# Shaping a nanobody against CheD

The target is CheD, a probable chemoreceptor glutamine deamidase from Pseudomonadota, though the sequence may cover only one domain. Its site spans strands, loops and a helical stretch, mixing hydrophobic and charged side chains.

Target sequence: MIRPLHPVEIFLQPGDHYFADRDTRIRTVLGSCVSMTFWHPQLLVGGMCHYMLPERGGERREGDWPAPDGRYADEAIALLMKKMDAVGASHKEYQVKLFGGGNMFPETNKNMNVMSQVGSRNVQAARRLAKQHGFTCVAEHLGDIGHRNVIFEVWSGEVWVKHTNVVSIAGLEPLNRRLG

Starting nanobody: QVQLQESGGGLVQAGGSLRLSCTTSGFTGIPIMESWFRQAPGEEREFVGAIEVIGGDTYYADSVKGRFTISRDNAKNTFYLQMNSLKTEDTAVYYCAALLLYRGPDGDGKYVAYWGQGTQVTVSS

Backbone model:
């Protein structure tokens, strides 16, 4: 695939999604959050999300049913699928890749079920939802400790990953000792 | 400099309530998660609960679910742990923590965790 001379650069914040053509690359940084990339190898279109949780919890908020929110895996995928439907190709024709789900608090292992598994729950949601909607996952870079910087190049479907597998920790000193 | 400072710890009788505060200052990144952990003597630090800053969603360890509540007050740069129906097994040093997202000048992002120094909570029978 020919790299564009002047690519459009998109950075996703947590909860964002974006769907683009071959002129674009999309970046994000992932802690326990997960990004899914969706790429159509013939049309050279694709999208990326950065969701934080598998699904909404609890009661509905005041007012009408809320608009879809990319912070939740099921809703982020639905938002991207709406873009795919507008293009008109089958979901089965997209290649899916999964990234993120890192443990950002590795020193706190008692009660590992909740925080050490936030990334794992996000990963399982991605796999479940991809299967549910007929997508095929073709690559993964998931779990472990620390964060990932991710770049999705829509012109090629390539995803570049820089995994920083340590967590920077500051502020553990007692109050009577300054952190330099 | 990023700082987190716990307050509100102390001695309380079982069945009682206590509210911890974590005052934050110097945040230069985007706060993503604000959390409480605890550590009893001779044990590893354990997760208590967290609030997702952007959406307000909360998470709790099973051992405290239904008894503890996390909230935040943006105007005061403070988040809280309300502890009700306290048990002797809740005795620990309680730490607040925050996870911040930074974007560097080269476009790379990173997450950094910051911790407070801890406040003692002692629950007597």
């Amino acid at each position: 695939m020919i790299r564009p001379l002047h690519p459009v650069e998109i950075f996703l914040q947590p909860g964002d999604h974006y769907f683009a053509d071959r002129d674009t690359r999309i970046r994000t940084v992932l802690g326990s959050c997960v990004s899914m990339t969706f790429w159509h190898p013939q049309l050279l279109v694709g999208g990326m999300c950065h969701y934080m949780l598998p699904e909404r919890g609890g009661e509905r908020r005041e007012g009408d049913w809320p608009a879809p929110d990319g912070r939740y895996a099921d809703e982020a995928i639905a938002l991207l699928m709406k873009k795919m439907d507008a293009v008109g190709a089958s979901h089965k024709e997209y290649q899916v890749k999964l990234f993120g789900g890192g443990n950002m608090f590795p020193e706190t292992n008692k009660n590992m079920n909740v925080m050490s598994q936030v990334g794992s729950r996000n990963v399982q949601a991605a796999r479940r939802l991809a299967k549910q909607h007929g997508f095929t996952c073709v690559a993964e870079h998931l779990g472990d400790i620390g964060h990932r910087n991710v770049i999705f190049e829509v012109w090629s479907g390539e995803v570049w990953v820089k995994h920083t597998n340590v967590v920077s920790i500051a502020g553990l000193e007692p109050l009577n000792r300054r952190l330099g | 400099q990023v700082q987190l400072q716990e307050s509100g710890g102390g001695l309380v009788q079982a069945g009682g309530s206590l509210r911890l505060s974590c005052t934050t200052s110097g945040f230069t990144g985007i706060p993503i998660m604000e959390s409480w952990f605890r550590q009893a003597p001779g044990e590893e630090r354990e997760f208590v609960g967290a609030i997702e800053v952007i959406g307000g969603d909360t998470y709790y360890a099973d051992s405290v679910k239904g008894r503890f509540t996390i909230s935040r007050d943006n105007a005061k740069n403070t988040f809280y742990l309300q502890m009700n129906s306290l048990k002797t097994e809740d005795t620990a040093v309680y730490y607040c923590a925050a996870l911040l997202l930074y974007r560097g000048p080269d476009g790379d992002g990173k997450y950094v965790a910051y911790w407070g120094q801890g406040t003692q909570v002692t629950v007597s029978s």

Every structure and outcome here reflects how a predictive model sees the interface, and none comes from an experiment. Residues are numbered sequentially, without an antibody numbering scheme. Each round alters the working design, the best so far, beginning with a nanobody that has no reliable placement on CheD.

## 1. L101W+A113M

Both replacements lie in the binder's CDR3, where the old residues have no assignable contacts. Is this variant expected to bind less well than the start?

No, better binding is predicted, and both are kept. W101 rests against target F11, Q13, P14 and V29 and hydrogen-bonds to the V29 backbone, while M113 meets target F105. Added hydrophobic contact may settle the pose, but neither replacement can be credited alone.

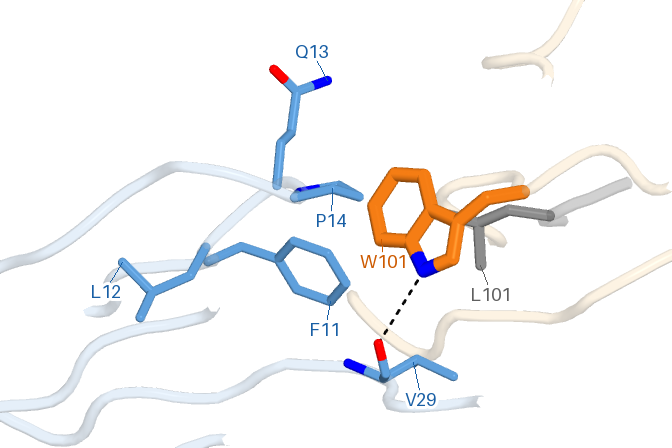
L101W beside target F11, Q13, P14 and V29, with the old side chain gray, the new one orange and target residues blue. Throughout, dashed lines are the polar contacts of just the one model drawn; a bond that most other predictions lack is treated as absent in the text.

## 2. G109F

The backbone of G109, in CDR3, hydrogen-bonds to target N149. Is phenylalanine here a gain, a loss or neutral?

It is a large predicted loss, so glycine stays. No dependable pose remains, perhaps because the ring crowds the interface or the loop needs glycine's flexibility.

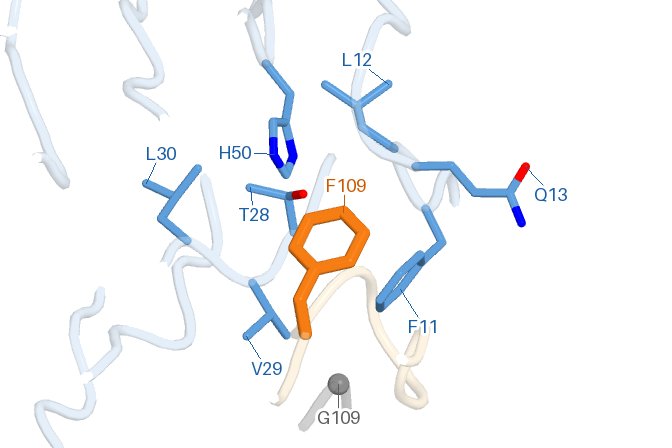
G109F laid onto the earlier design's pose, near target F11, Q13 and V29.

## 3. I54F

In CDR2, I54 lies against target M52 and R71. Does modelled binding rise with phenylalanine?

Yes, predicted binding rises sharply, and F54 joins the working design. It keeps both contacts and adds target L53 and Y72, probably because a broad ring covers more of this patch. The pose also shifts: binder D108 now touches target N149, and binder D106 loses its backbone hydrogen bond to target R27.

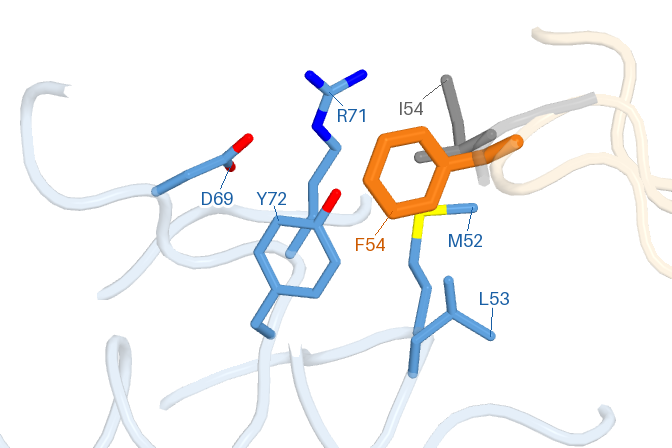
I54F with target M52, L53, R71 and Y72.

## 4. K110V

K110, in CDR3, only grazes target V29. Is weaker binding predicted with valine?

Yes, far weaker binding is predicted, and lysine stays. The variant cannot be placed reliably. So slight a contact does not explain this, though β-branched valine might distort the loop.

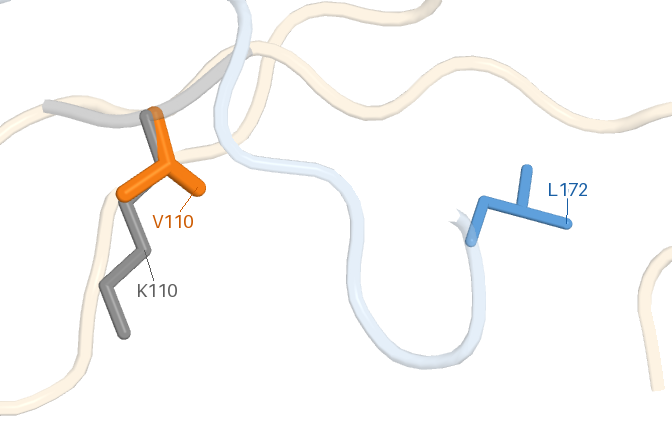
K110V with target L172.

## 5. G109S

Serine now replaces the CDR3 glycine whose backbone bonds to target N149. Does this help, hurt or change nothing?

It hurts predicted binding badly and is dropped. With even a small side chain leaving no credible pose, the loop probably needs a backbone shape or tight fit that only glycine allows.

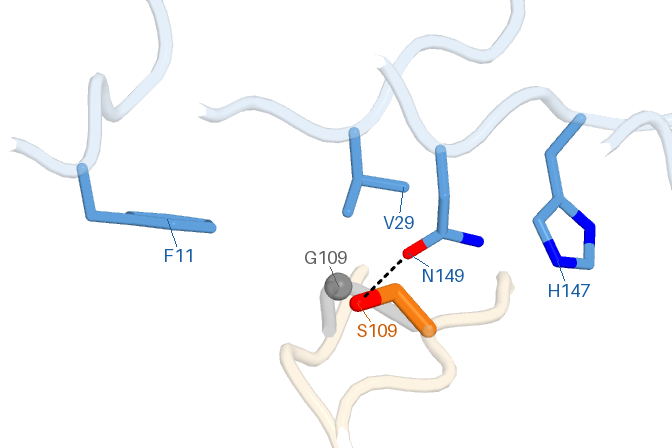
G109S near target F11, V29, H147 and N149.

## 6. S35W

S35, in CDR1, sits against target F105. Does tryptophan strengthen computed binding?

No, predicted binding falls steeply, so serine remains. No convincing pose emerges, which suggests there is too little room beside F105 for a double ring.

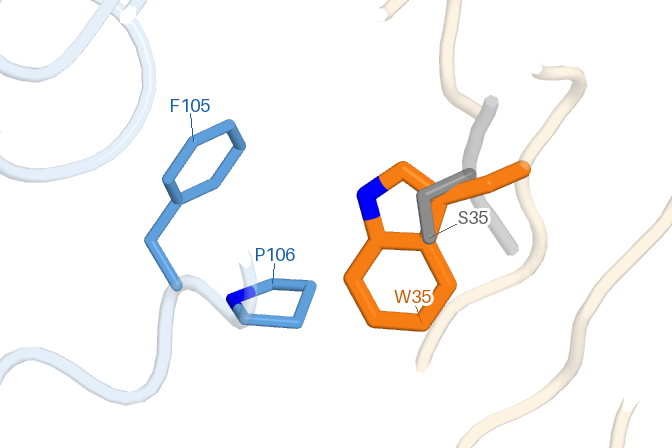
S35W beside target F105 and P106.

## 7. G55I+D108I

G55 in CDR2 brushes target L53, and D108 in CDR3 leans on target N149. Are two isoleucines predicted to weaken binding?

Yes, much weaker binding is expected, and neither is kept. The placement becomes uncertain. Losing either glycine's flexibility or aspartate's polarity could be responsible, and this round cannot separate them.

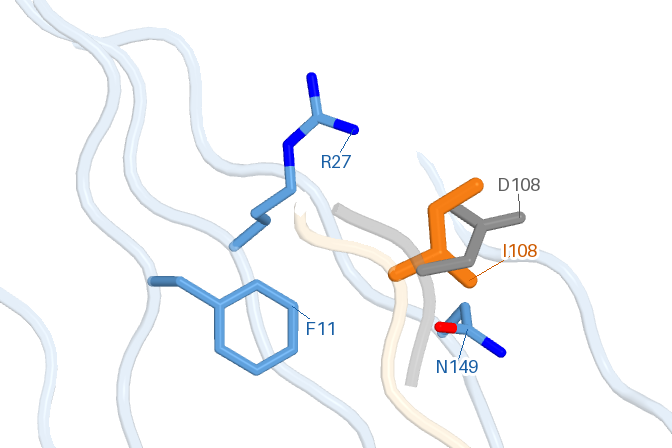
D108I laid onto the earlier design's pose, near target F11, R27 and N149.

## 8. R103S

R103, in CDR3, lies against target F11. Is shortening it to serine a gain, a loss or neutral?

The prediction is a heavy loss, so arginine stays. The variant has no trustworthy pose, possibly because serine cannot reach the aromatic ring that arginine's long side chain covers.

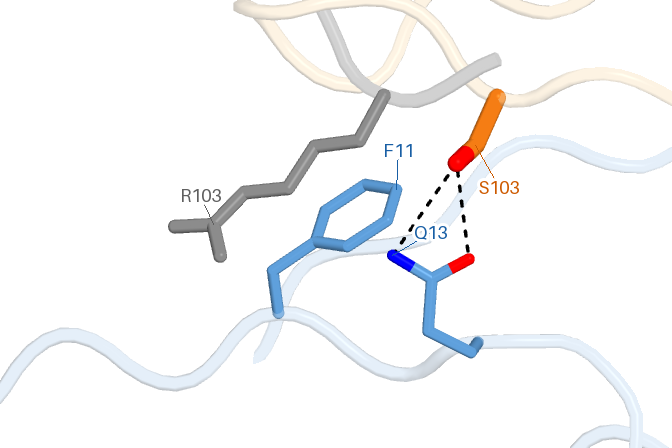
R103S with target F11 and Q13.

## 9. F54V+W101L

F54 in CDR2 covers target M52, L53, R71 and Y72. W101 in CDR3 touches target F11, Q13, P14 and V29 and bonds to the V29 backbone. Does predicted binding rise with valine at 54 and the original leucine at 101?

No, computed binding drops sharply, and the pair is discarded. No reliable pose survives. Lost aromatic contact is a plausible cause, but this round cannot say at which position.

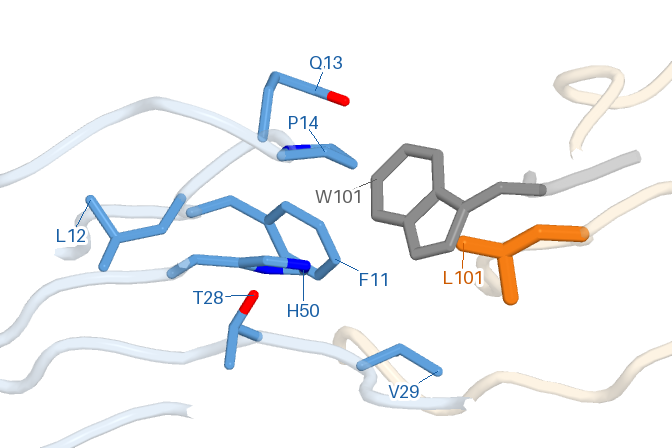
W101L among target F11, Q13, P14 and V29.

## 10. W101S

Here W101 alone changes, giving up the ring that meets target F11, Q13, P14 and V29. Is weaker binding expected with serine?

No, better binding is predicted, and S101 is carried forward. It only skims target V29, so tryptophan's packing and hydrogen bond appear dispensable. The contacts do not explain the improvement.

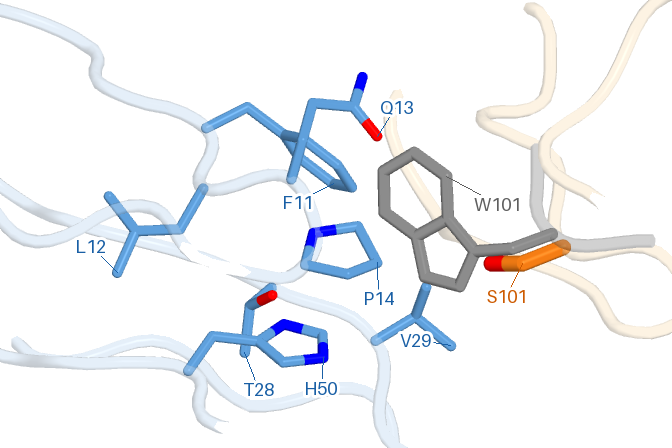
W101S among target F11, Q13, P14 and V29.

## 11. E52M

E52, in CDR2, forms a salt bridge with target R121. Is methionine better, worse or about the same?

Predicted binding is worse, so glutamate stays. The methionine touches target V118, but the bridge is gone, and binder S35 and F47 lose contact with target F105. The new hydrophobic contact apparently cannot repay those losses.

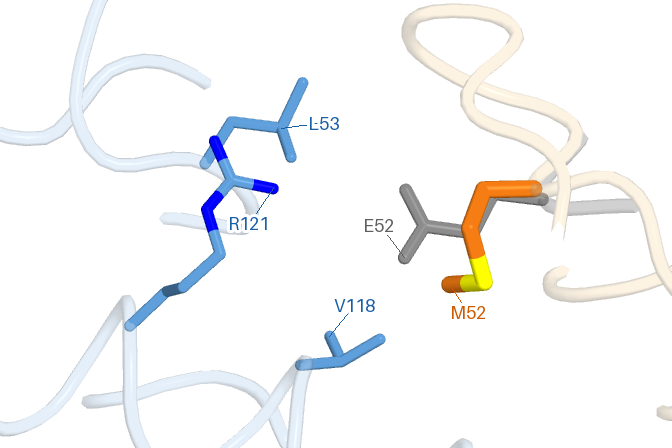
E52M near target L53, V118 and R121.

## 12. Y111Q

Y111, in CDR3, nestles among target V29, L30, G31, M104 and H147 and hydrogen-bonds to the G31 backbone. Does glutamine raise predicted binding?

No, modelled binding falls greatly, and tyrosine is retained. The variant lacks a dependable pose. Glutamine can form hydrogen bonds, but probably cannot match the ring's reach and packing.

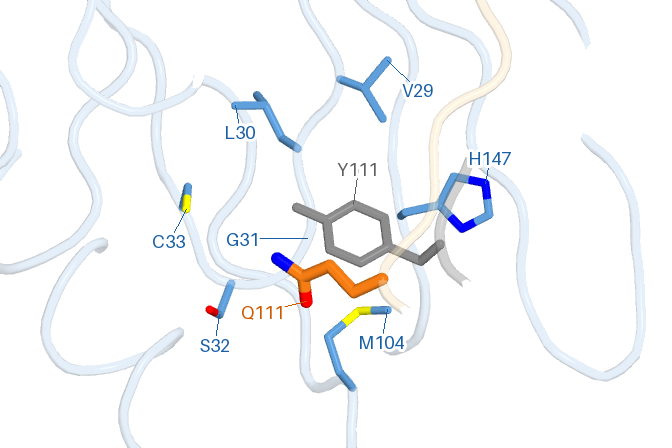
Y111Q with target V29, L30, G31, M104 and H147.

## 13. F54I

F54, in CDR2, spans target M52, L53, R71 and Y72. Would restoring isoleucine weaken the present working design?

Yes, far weaker binding is predicted, so F54 stays. Isoleucine still touches target M52, L53 and R71 but misses Y72, suggesting that the ring's reach to this aromatic neighbour matters.

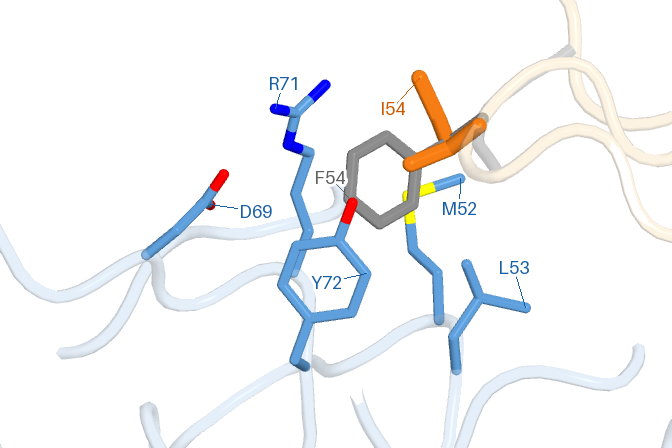
F54I beside target M52, L53, R71 and Y72.

## 14. F54I+L99I

The same replacement at 54 now comes with one at CDR3's L99, which contacts target M104. Is the pair a gain, a loss or neutral?

It is a large predicted loss, and neither is adopted. Unlike F54I alone, the pair has no reliable pose, hinting that a β-branched side chain at 99 disturbs the fit further.

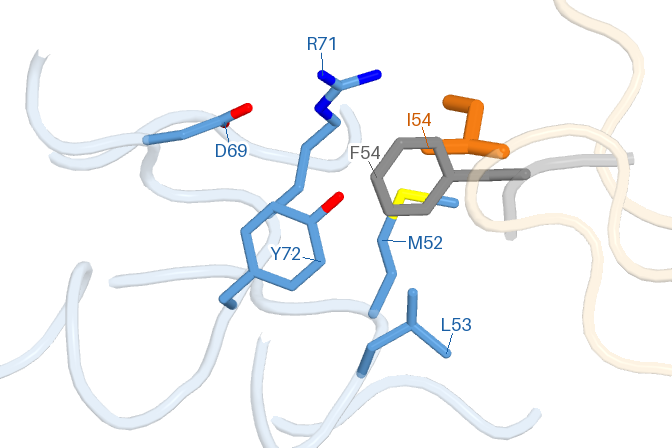
F54I, from the paired replacement, with target M52, L53, R71 and Y72.

## 15. M33F

M33, in CDR1, lies against target F105, M115 and V118. Does computed binding rise with phenylalanine?

Yes, predicted binding rises, and F33 is kept. It touches the same residues, while binder A61 gains contact with target N111. A rigid ring may fill this hydrophobic patch more snugly than flexible methionine.

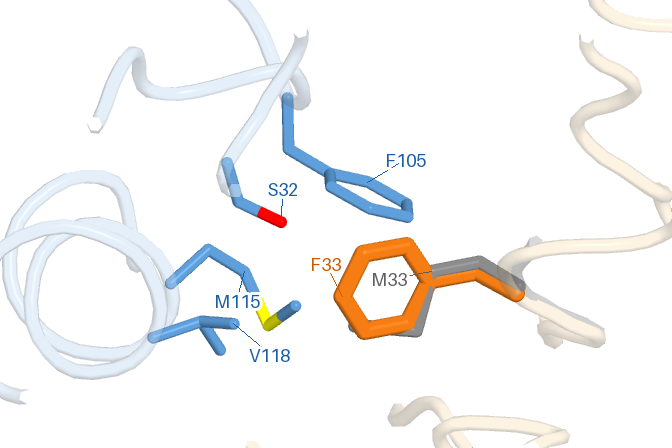
M33F with target F105, M115 and V118.

## 16. I32D

I32, in CDR1, makes only glancing contact with target M52. Is aspartate expected to weaken binding?

No, better binding is expected, and D32 is kept. It has no steady target contact, and binder I30 and A61 lose touch with target P14 and N111, respectively. The contacts leave the gain unexplained, though aspartate may suit a position facing water.

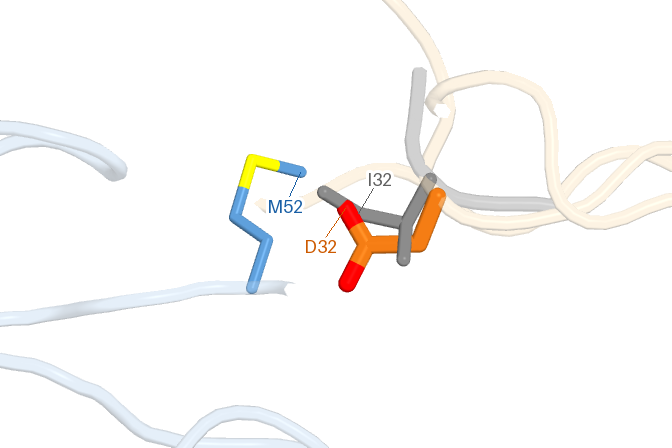
I32D near target M52.

## The resulting design

The best design carries I32D+M33F+I54F+L101S+A113M relative to the start. It has a confidently modelled interface and is predicted to bind far better.

Final sequence: QVQLQESGGGLVQAGGSLRLSCTTSGFTGIPDFESWFRQAPGEEREFVGAIEVFGGDTYYADSVKGRFTISRDNAKNTFYLQMNSLKTEDTAVYYCAALLSYRGPDGDGKYVMYWGQGTQVTVSS

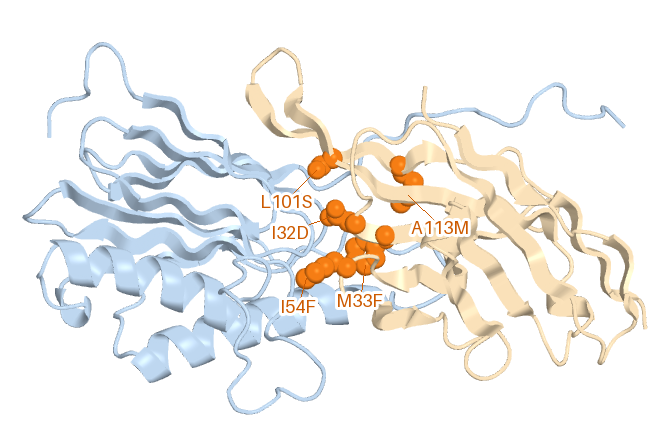
The whole final complex, with the target pale blue, the binder pale orange and side chains that differ from the start as orange spheres.

## What CheD wants from a binder

The predictions favor hydrophobic cover for target F105, V114, M115 and V118. Binder F33, F37, F47, Y59 and M113 supply much of it, with a small serine at 35. Position 54 does best with phenylalanine, whose ring extends across target M52, L53 and R71 to Y72.

In CDR3, they favor Y111 for its packing and its bond to target G31, glycine at 109 beside target N149, and a long arginine at 103 against target F11. Acidic side chains complement the site's positive charges: binder E52 and D57 pair with target R121, and binder D108 with target R27 and K162, though only E52 is tested alone.

The predictions disfavor bulk at binder position 35, a side chain at 109, valine at 110, shortening R103, and removing the charge at 52 or the rings at 54 and 111. More contact is not always preferred, since positions 32 and 101 fare better with small polar residues that make little or none.